User: A tryptophan on a helix of the bacterial toxin RelE4 lies in the surface that this nanobody is modelled to cover.

The target sequence is: MLIGAFMQNRPVRWLALALEDLHEIAAYLAEKDSDAGKQIAQCVWNAGQSLASMPSRGRAGRVAGTRELVLVDFPYFIAYRVVKSEVQILRVLHTARRYPQ

The starting nanobody is: EVQLVESGGGLVQPGGSLRLSCAASGFSLKSAHLIHWVRRAPGKGEELVARILILIGPTYYADSVKGRFTISADISKNTAYLQMNSLRVEDTAVYYCARSKEGYSSDNDIDYLDHWGQGTLVTVSS

How do they meet?

Reply: That tryptophan is target W45, counting sequentially along each chain rather than by an antibody scheme. Binder L34, L53, P58 and S105 surround it. CDR1 and CDR2 lie against the target's helices, while CDR3 reaches its strand residues V12, R13 and E86. All structures and outcomes here are computed, and none comes from an experiment.

User: What is the expected outcome of L53K/S105M?

Reply: Binding is likely much impaired relative to the reference, meaning the best design so far, here the starting one. Binder L53 and S105 both rest against target W45, and S105 hydrogen-bonds to target V12 and Q49. The variant cannot be placed reliably. A charge beside the indole or the loss of the serine hydroxyl could each be responsible.

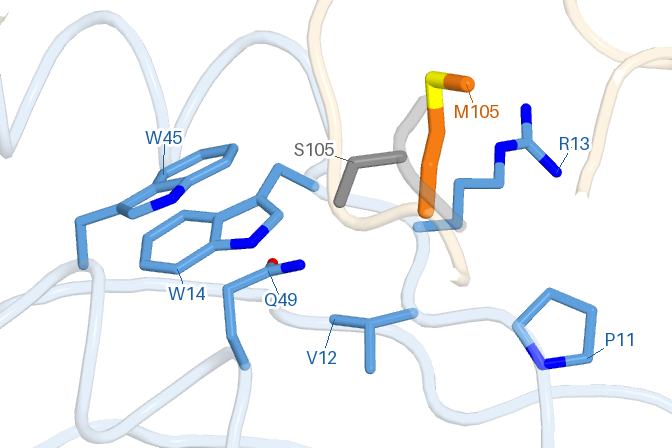
S105M is overlaid on the earlier pose near target V12, W45 and Q49, with the old side chain gray, the new orange and the target blue. Only one of the repeated predictions is pictured each time, with dashes for its possible hydrogen bonds; only those that persist from model to model count as bonds in the text.

User: Does D107L/D109N undermine what the reference does well?

Reply: No, it is predicted to keep pace. Neither CDR3 aspartate has a lasting target contact. Afterwards, binder L107 only grazes target Q49 and N109 remains free, so the reference stays.

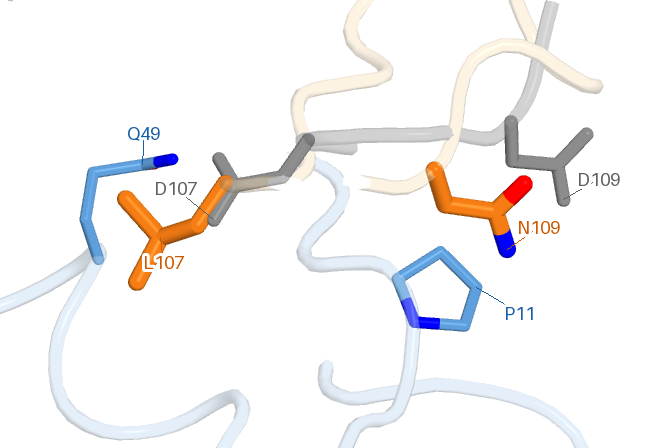
D107L/D109N is shown with target P11 and Q49.

User: With E102V/Y104E, would the binder hold on more firmly?

Reply: No, far less firmly in the prediction. Binder Y104 lies against target R13 and hydrogen-bonds to E86, while binder E102 skims target R13, L15 and A16. No dependable pose emerges for the variant. Replacing a ring with a negative charge near E86 may hurt, but the valine could contribute too.

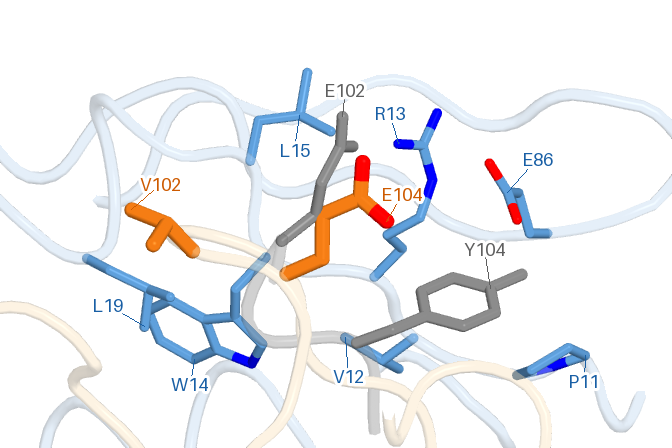
E102V/Y104E is shown with target R13, L15 and E86.

User: Would L55F/K101L bind better or worse?

Reply: Better, by prediction, and it becomes the reference. In CDR2, L55 touches target H23, whereas F55 reaches target A26, A30 and K38. Binder position 101 has no stable contact before or after. The larger ring plausibly covers more helical surface, though neither mutation is tested alone.

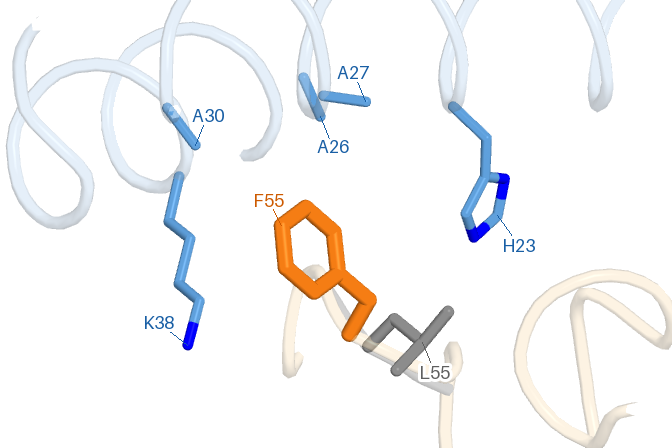
L55F is shown with target H23, A26, A30 and K38.

User: What should I expect from I54P?

Reply: Likely impaired binding. The backbone hydrogen bond from binder I54 to target H23 disappears and the pose shifts, taking binder F55 off target A26 and K38. New contacts with target W14, L19 and W45 apparently do not compensate. Proline lacks an amide hydrogen and restricts the backbone, either of which may disturb CDR2.

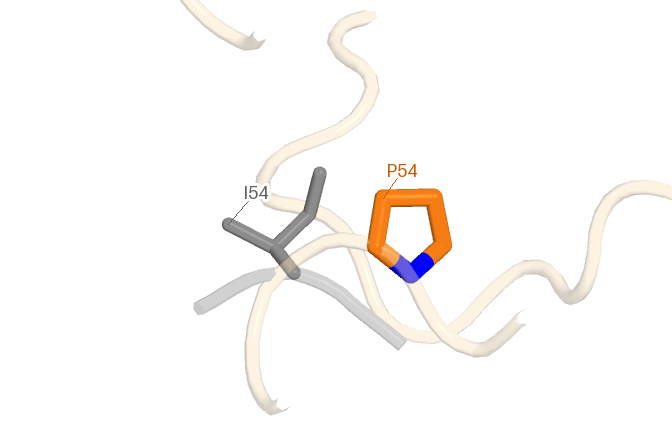
I54P is shown with no target residue near enough to draw.

User: Does G103Y undermine the reference?

Reply: No, it builds on it with a large predicted gain, and is carried forward. The CDR3 glycine only brushes the target around W14. Tyrosine fits against target W14, W45 and Q49, hydrogen-bonds to Q49, and pairs its backbone with that of W14. It seems to fill a space between strand and helix. Binder Y60 also gains a hydrogen bond to W45 as the CDR2 contacts rearrange.

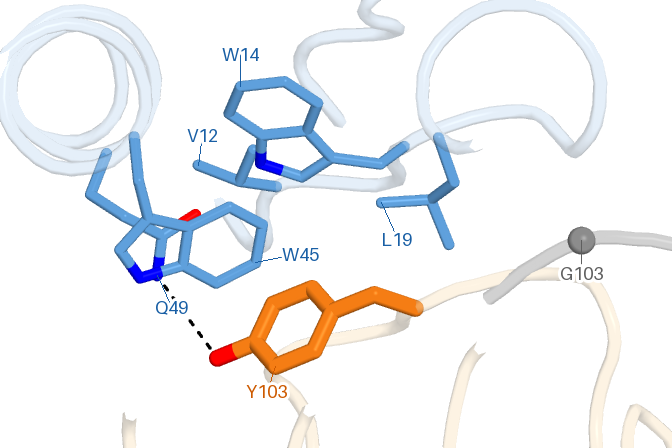
G103Y is shown with target W14, W45 and Q49, the old binder overlaid on the new pose.

User: Would H33N/S105F give a firmer hold?

Reply: No, the modelled hold is weaker. Binder H33 loses its faint contact with target L19 and E20, and F105 keeps none of serine's hydrogen bonds to the target V12 backbone. The bond from binder Y103 to target Q49 also goes. A bulky ring probably suits this strand edge poorly, although H33N may share the blame.

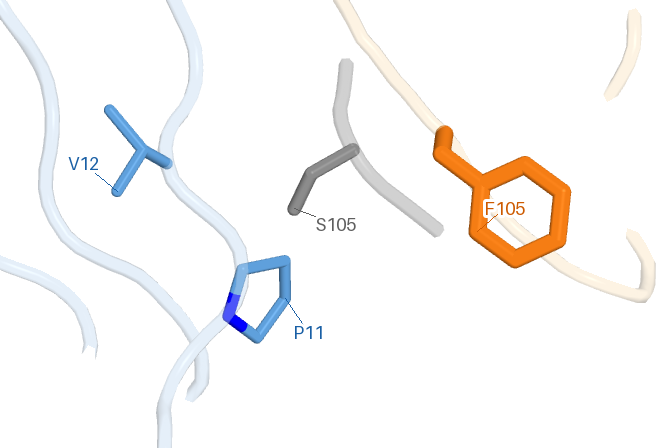
S105F is shown with target P11 and V12.

User: Is I56S better or worse than the reference?

Reply: Far worse, as computed. Binder I56 nestles against target L22 and A41, with a backbone hydrogen bond to Q42. Serine hardly reaches A41 and Q42, and binder Y60 leaves target W45. This helical patch appears to need nonpolar bulk that a small hydroxyl cannot supply.

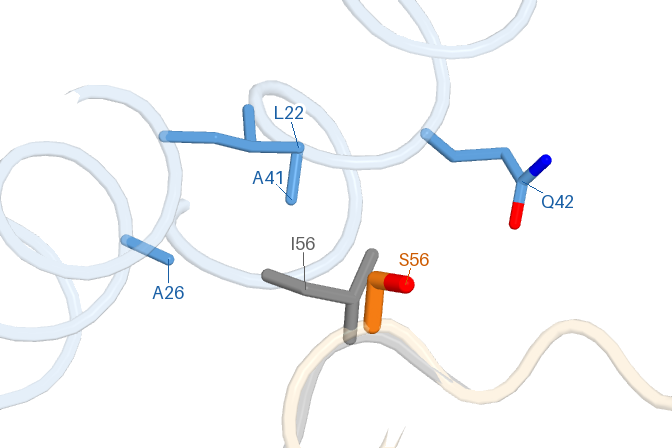
I56S is shown with target L22, A26, A41 and Q42.

User: How is L101I expected to fare?

Reply: Likely comparable to the reference, which is retained. Binder L101 skims target A16 and L19, and isoleucine sits more closely against A16 with no evident benefit.

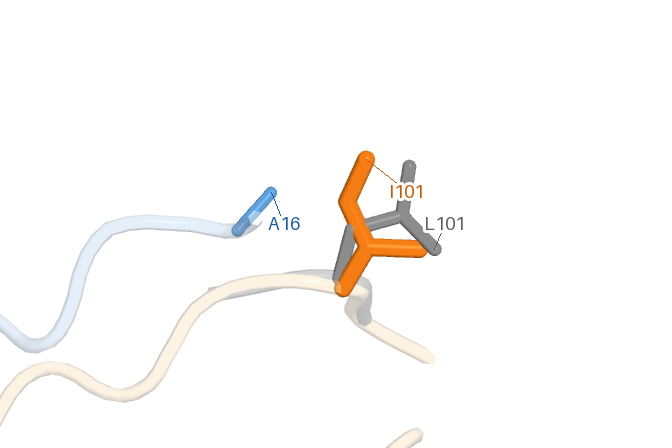
L101I is shown with target A16.

User: Does P58N/D111N undermine the existing interface?

Reply: No, it is predicted to improve on it, and becomes the reference. Binder N58 lies against target W45 as proline does, and position 111 has no steady partner either way. Binder S105 settles against target V12, but hydrogen bonds from binder Y60 to target W45 and binder Y104 to target E86 vanish. These contacts neither explain the gain nor single out a mutation.

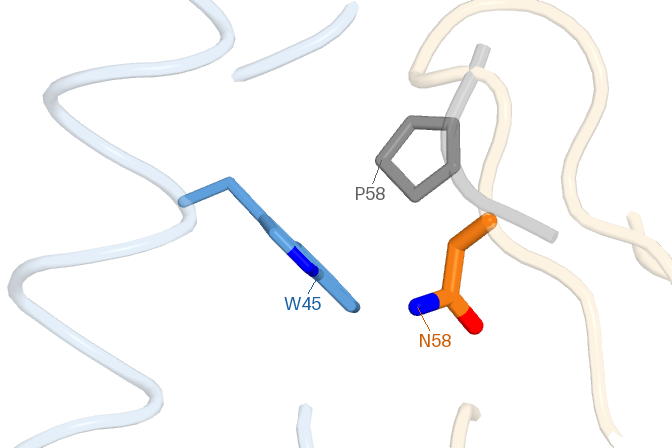
P58N is shown with target W45.

User: Would the binder grip more firmly with Y103G?

Reply: No, its predicted grip is far weaker. Glycine gives up the contacts with target W45 and Q49 and the backbone pairing with W14. A new hydrogen bond from binder N58 to W45 does not rescue it. The reversal supports the tyrosine's value in this background too.

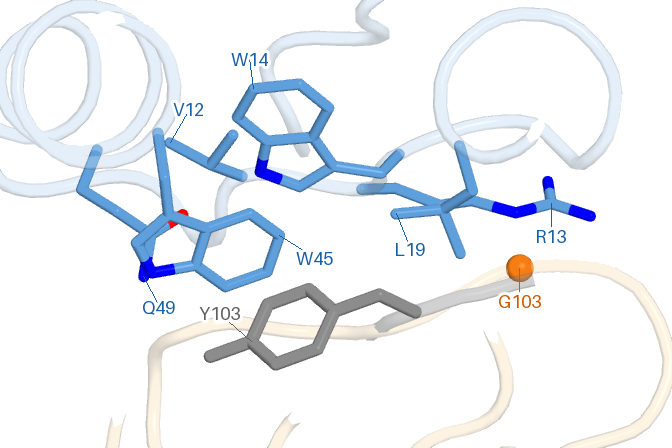
Y103G is shown with target W14, W45 and Q49.

User: Would Y104E alone bind better or worse?

Reply: Worse, according to the prediction. Binder Y104 rests on target P11 and R13. Glutamate forms a salt bridge with R13 but also sits near the negative target E86. Repulsion and lost ring packing probably outweigh the attraction, so a charge needs judging against all its neighbours.

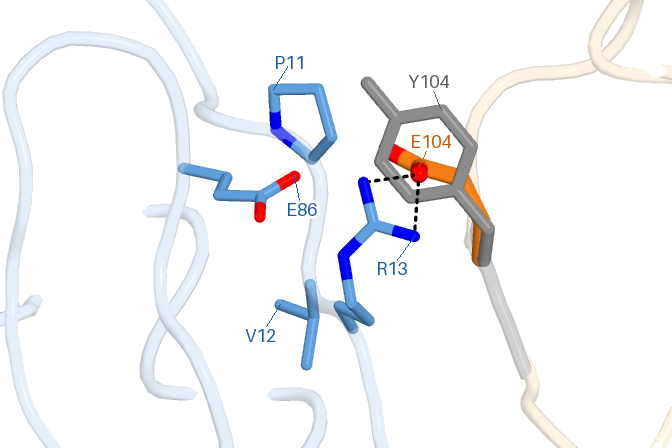
Y104E is shown with target P11, R13 and E86.

User: What is the outlook for Y103T/Y104L?

Reply: Binding is likely greatly impaired. Binder T103 keeps the backbone pairing with target W14 and touches both tryptophans, but loses target Q49. Binder L104 finds no stable partner, and S105 lets go of target V12. Shrinking both neighbours may loosen CDR3 along the strand.

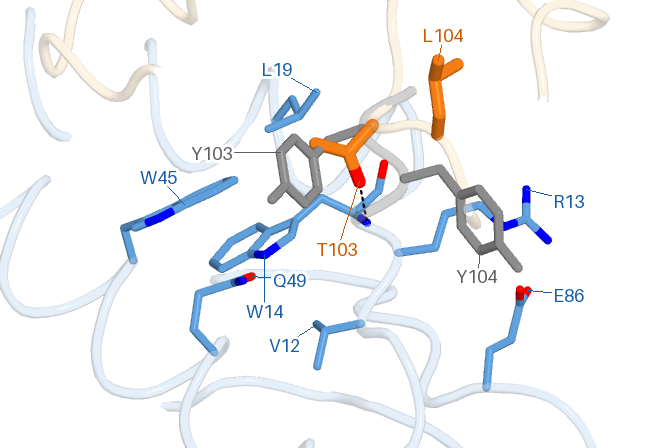
Y103T/Y104L is shown with target V12, R13, W14, W45 and Q49.

User: Does L101F/Y103H undermine the reference?

Reply: Yes, severely, in the prediction. Binder F101 is as marginal to target A16 and L19 as leucine is. Binder H103 retains target W14 and W45 but misses Q49, as threonine does. That suggests tyrosine's reach matters, although neither design isolates it.

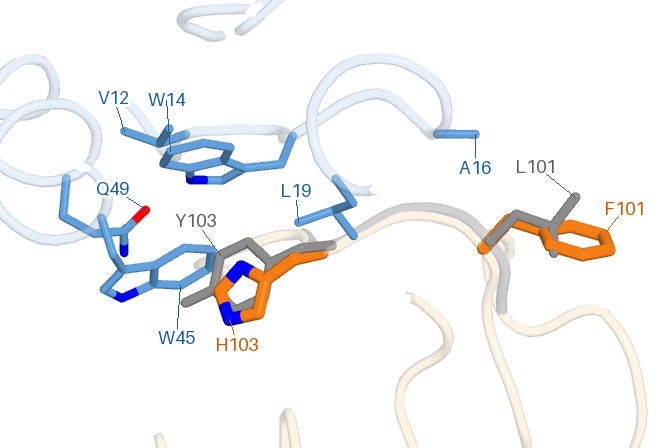
L101F/Y103H is shown with target W14, A16, L19, W45 and Q49.

User: Would L53I/Y104L hold the target more firmly?

Reply: No, it is expected to hold about as firmly, so the reference stands. Binder I53 still meets target W45, and L104 still meets target R13, though contacts such as binder F55 with target A26 lapse. Leucine is thus tolerable at 104 here, which hints that threonine, or the combination, is the trouble in Y103T/Y104L.

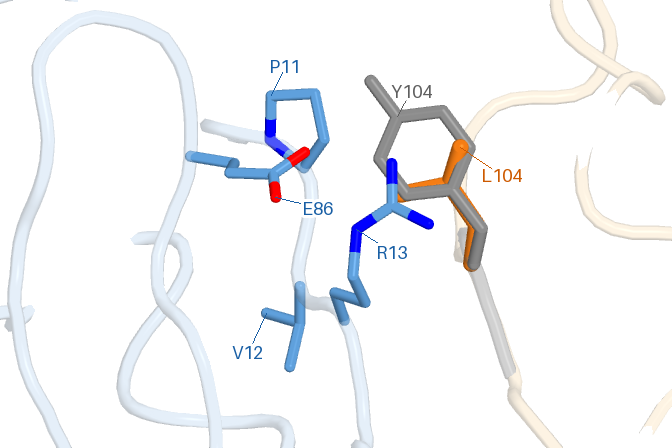
Y104L is shown with target P11, R13 and E86.

User: Does L53F/E102D come out better or worse?

Reply: Predicted binding is worse. Binder F53 keeps target W45 and adds L19. Binder D102 keeps glutamate's salt bridge to target R13 and contact with L15, adding a hydrogen bond to the A16 backbone. Binder S105 loses its packing against target V12, but overall the contacts do not account for the decline.

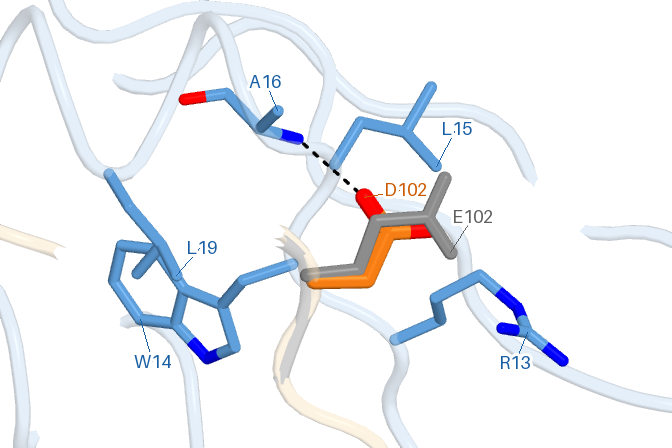
E102D is shown with target R13, L15 and A16.

User: What outcome is expected for Y104G?

Reply: Likely much weaker binding. Glycine loses the ring's contacts with target P11 and R13, and neighbouring binder Y103 comes away from target Q49. A substantial side chain at 104 may therefore steady the loop as well as touch the target, consistent with leucine being tolerated.

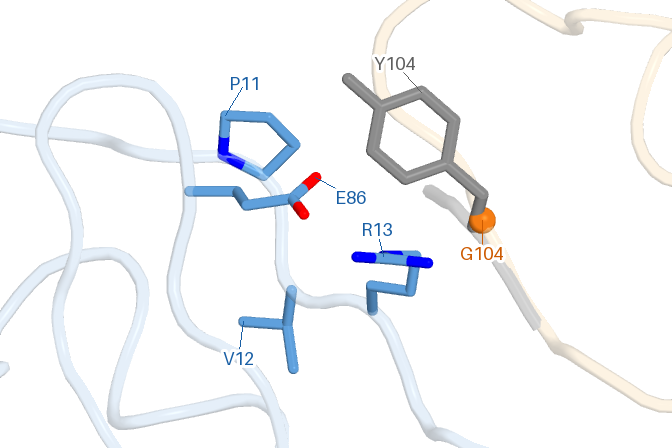
Y104G is shown with target P11, V12, R13 and E86.

User: Does L101A undermine what the reference achieves?

Reply: No, it keeps pace in the prediction, and the reference is unchanged. Like leucine, binder A101 only brushes the target around A16 and L19, so bulk there seems dispensable.

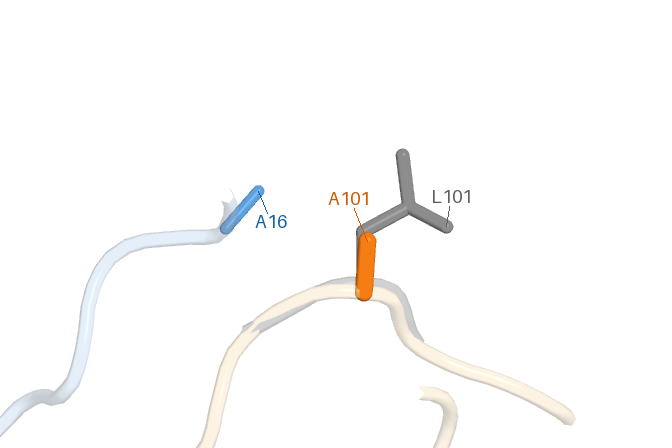
L101A is shown with target A16.

User: Which design is best overall, and what does this target want?

Reply: The best carries L55F/P58N/K101L/G103Y/D111N. It has a confidently modelled interface and is predicted to bind far better than the start.

Its sequence is: EVQLVESGGGLVQPGGSLRLSCAASGFSLKSAHLIHWVRRAPGKGEELVARILIFIGNTYYADSVKGRFTISADISKNTAYLQMNSLRVEDTAVYYCARSLEYYSSDNDINYLDHWGQGTLVTVSS

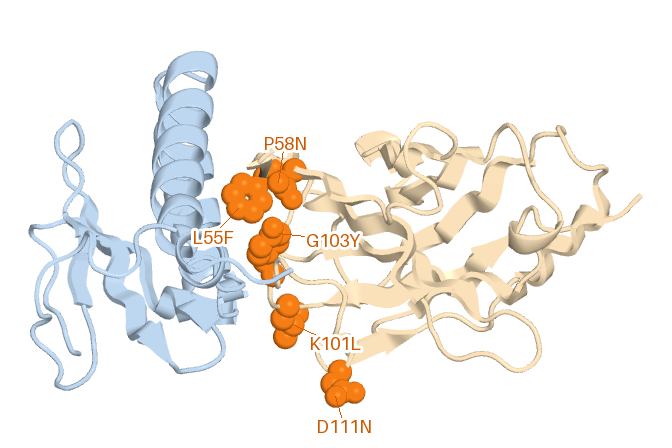
The whole final complex is shown with the target pale blue, the binder pale orange and side chains that differ from the start as orange spheres.

The predictions favor a binder that covers the target's helices with CDR2 and follows its strand with CDR3. The clearest preferences are tyrosine at binder 103, spanning target W14, W45 and Q49, and a nonpolar side chain such as isoleucine at 56, against target L22, A41 and W45. Binder 104 does best with a sizeable uncharged residue over target R13.

With less certainty, because the evidence comes from paired mutations, they favor binder F55 along target L22, H23 and A26, leucine or isoleucine at 53 beside target W45, S105 bonded to the target V12 backbone, and E102 paired with target R13. Binder 101 accepts leucine, isoleucine or alanine.

They disfavor proline at binder 54, serine at 56, glycine at 103 or 104, and glutamate at 104, near target E86. Designs with threonine or histidine at 103, bulk at 105, or lysine or phenylalanine at 53 also fare poorly, though each carries another mutation.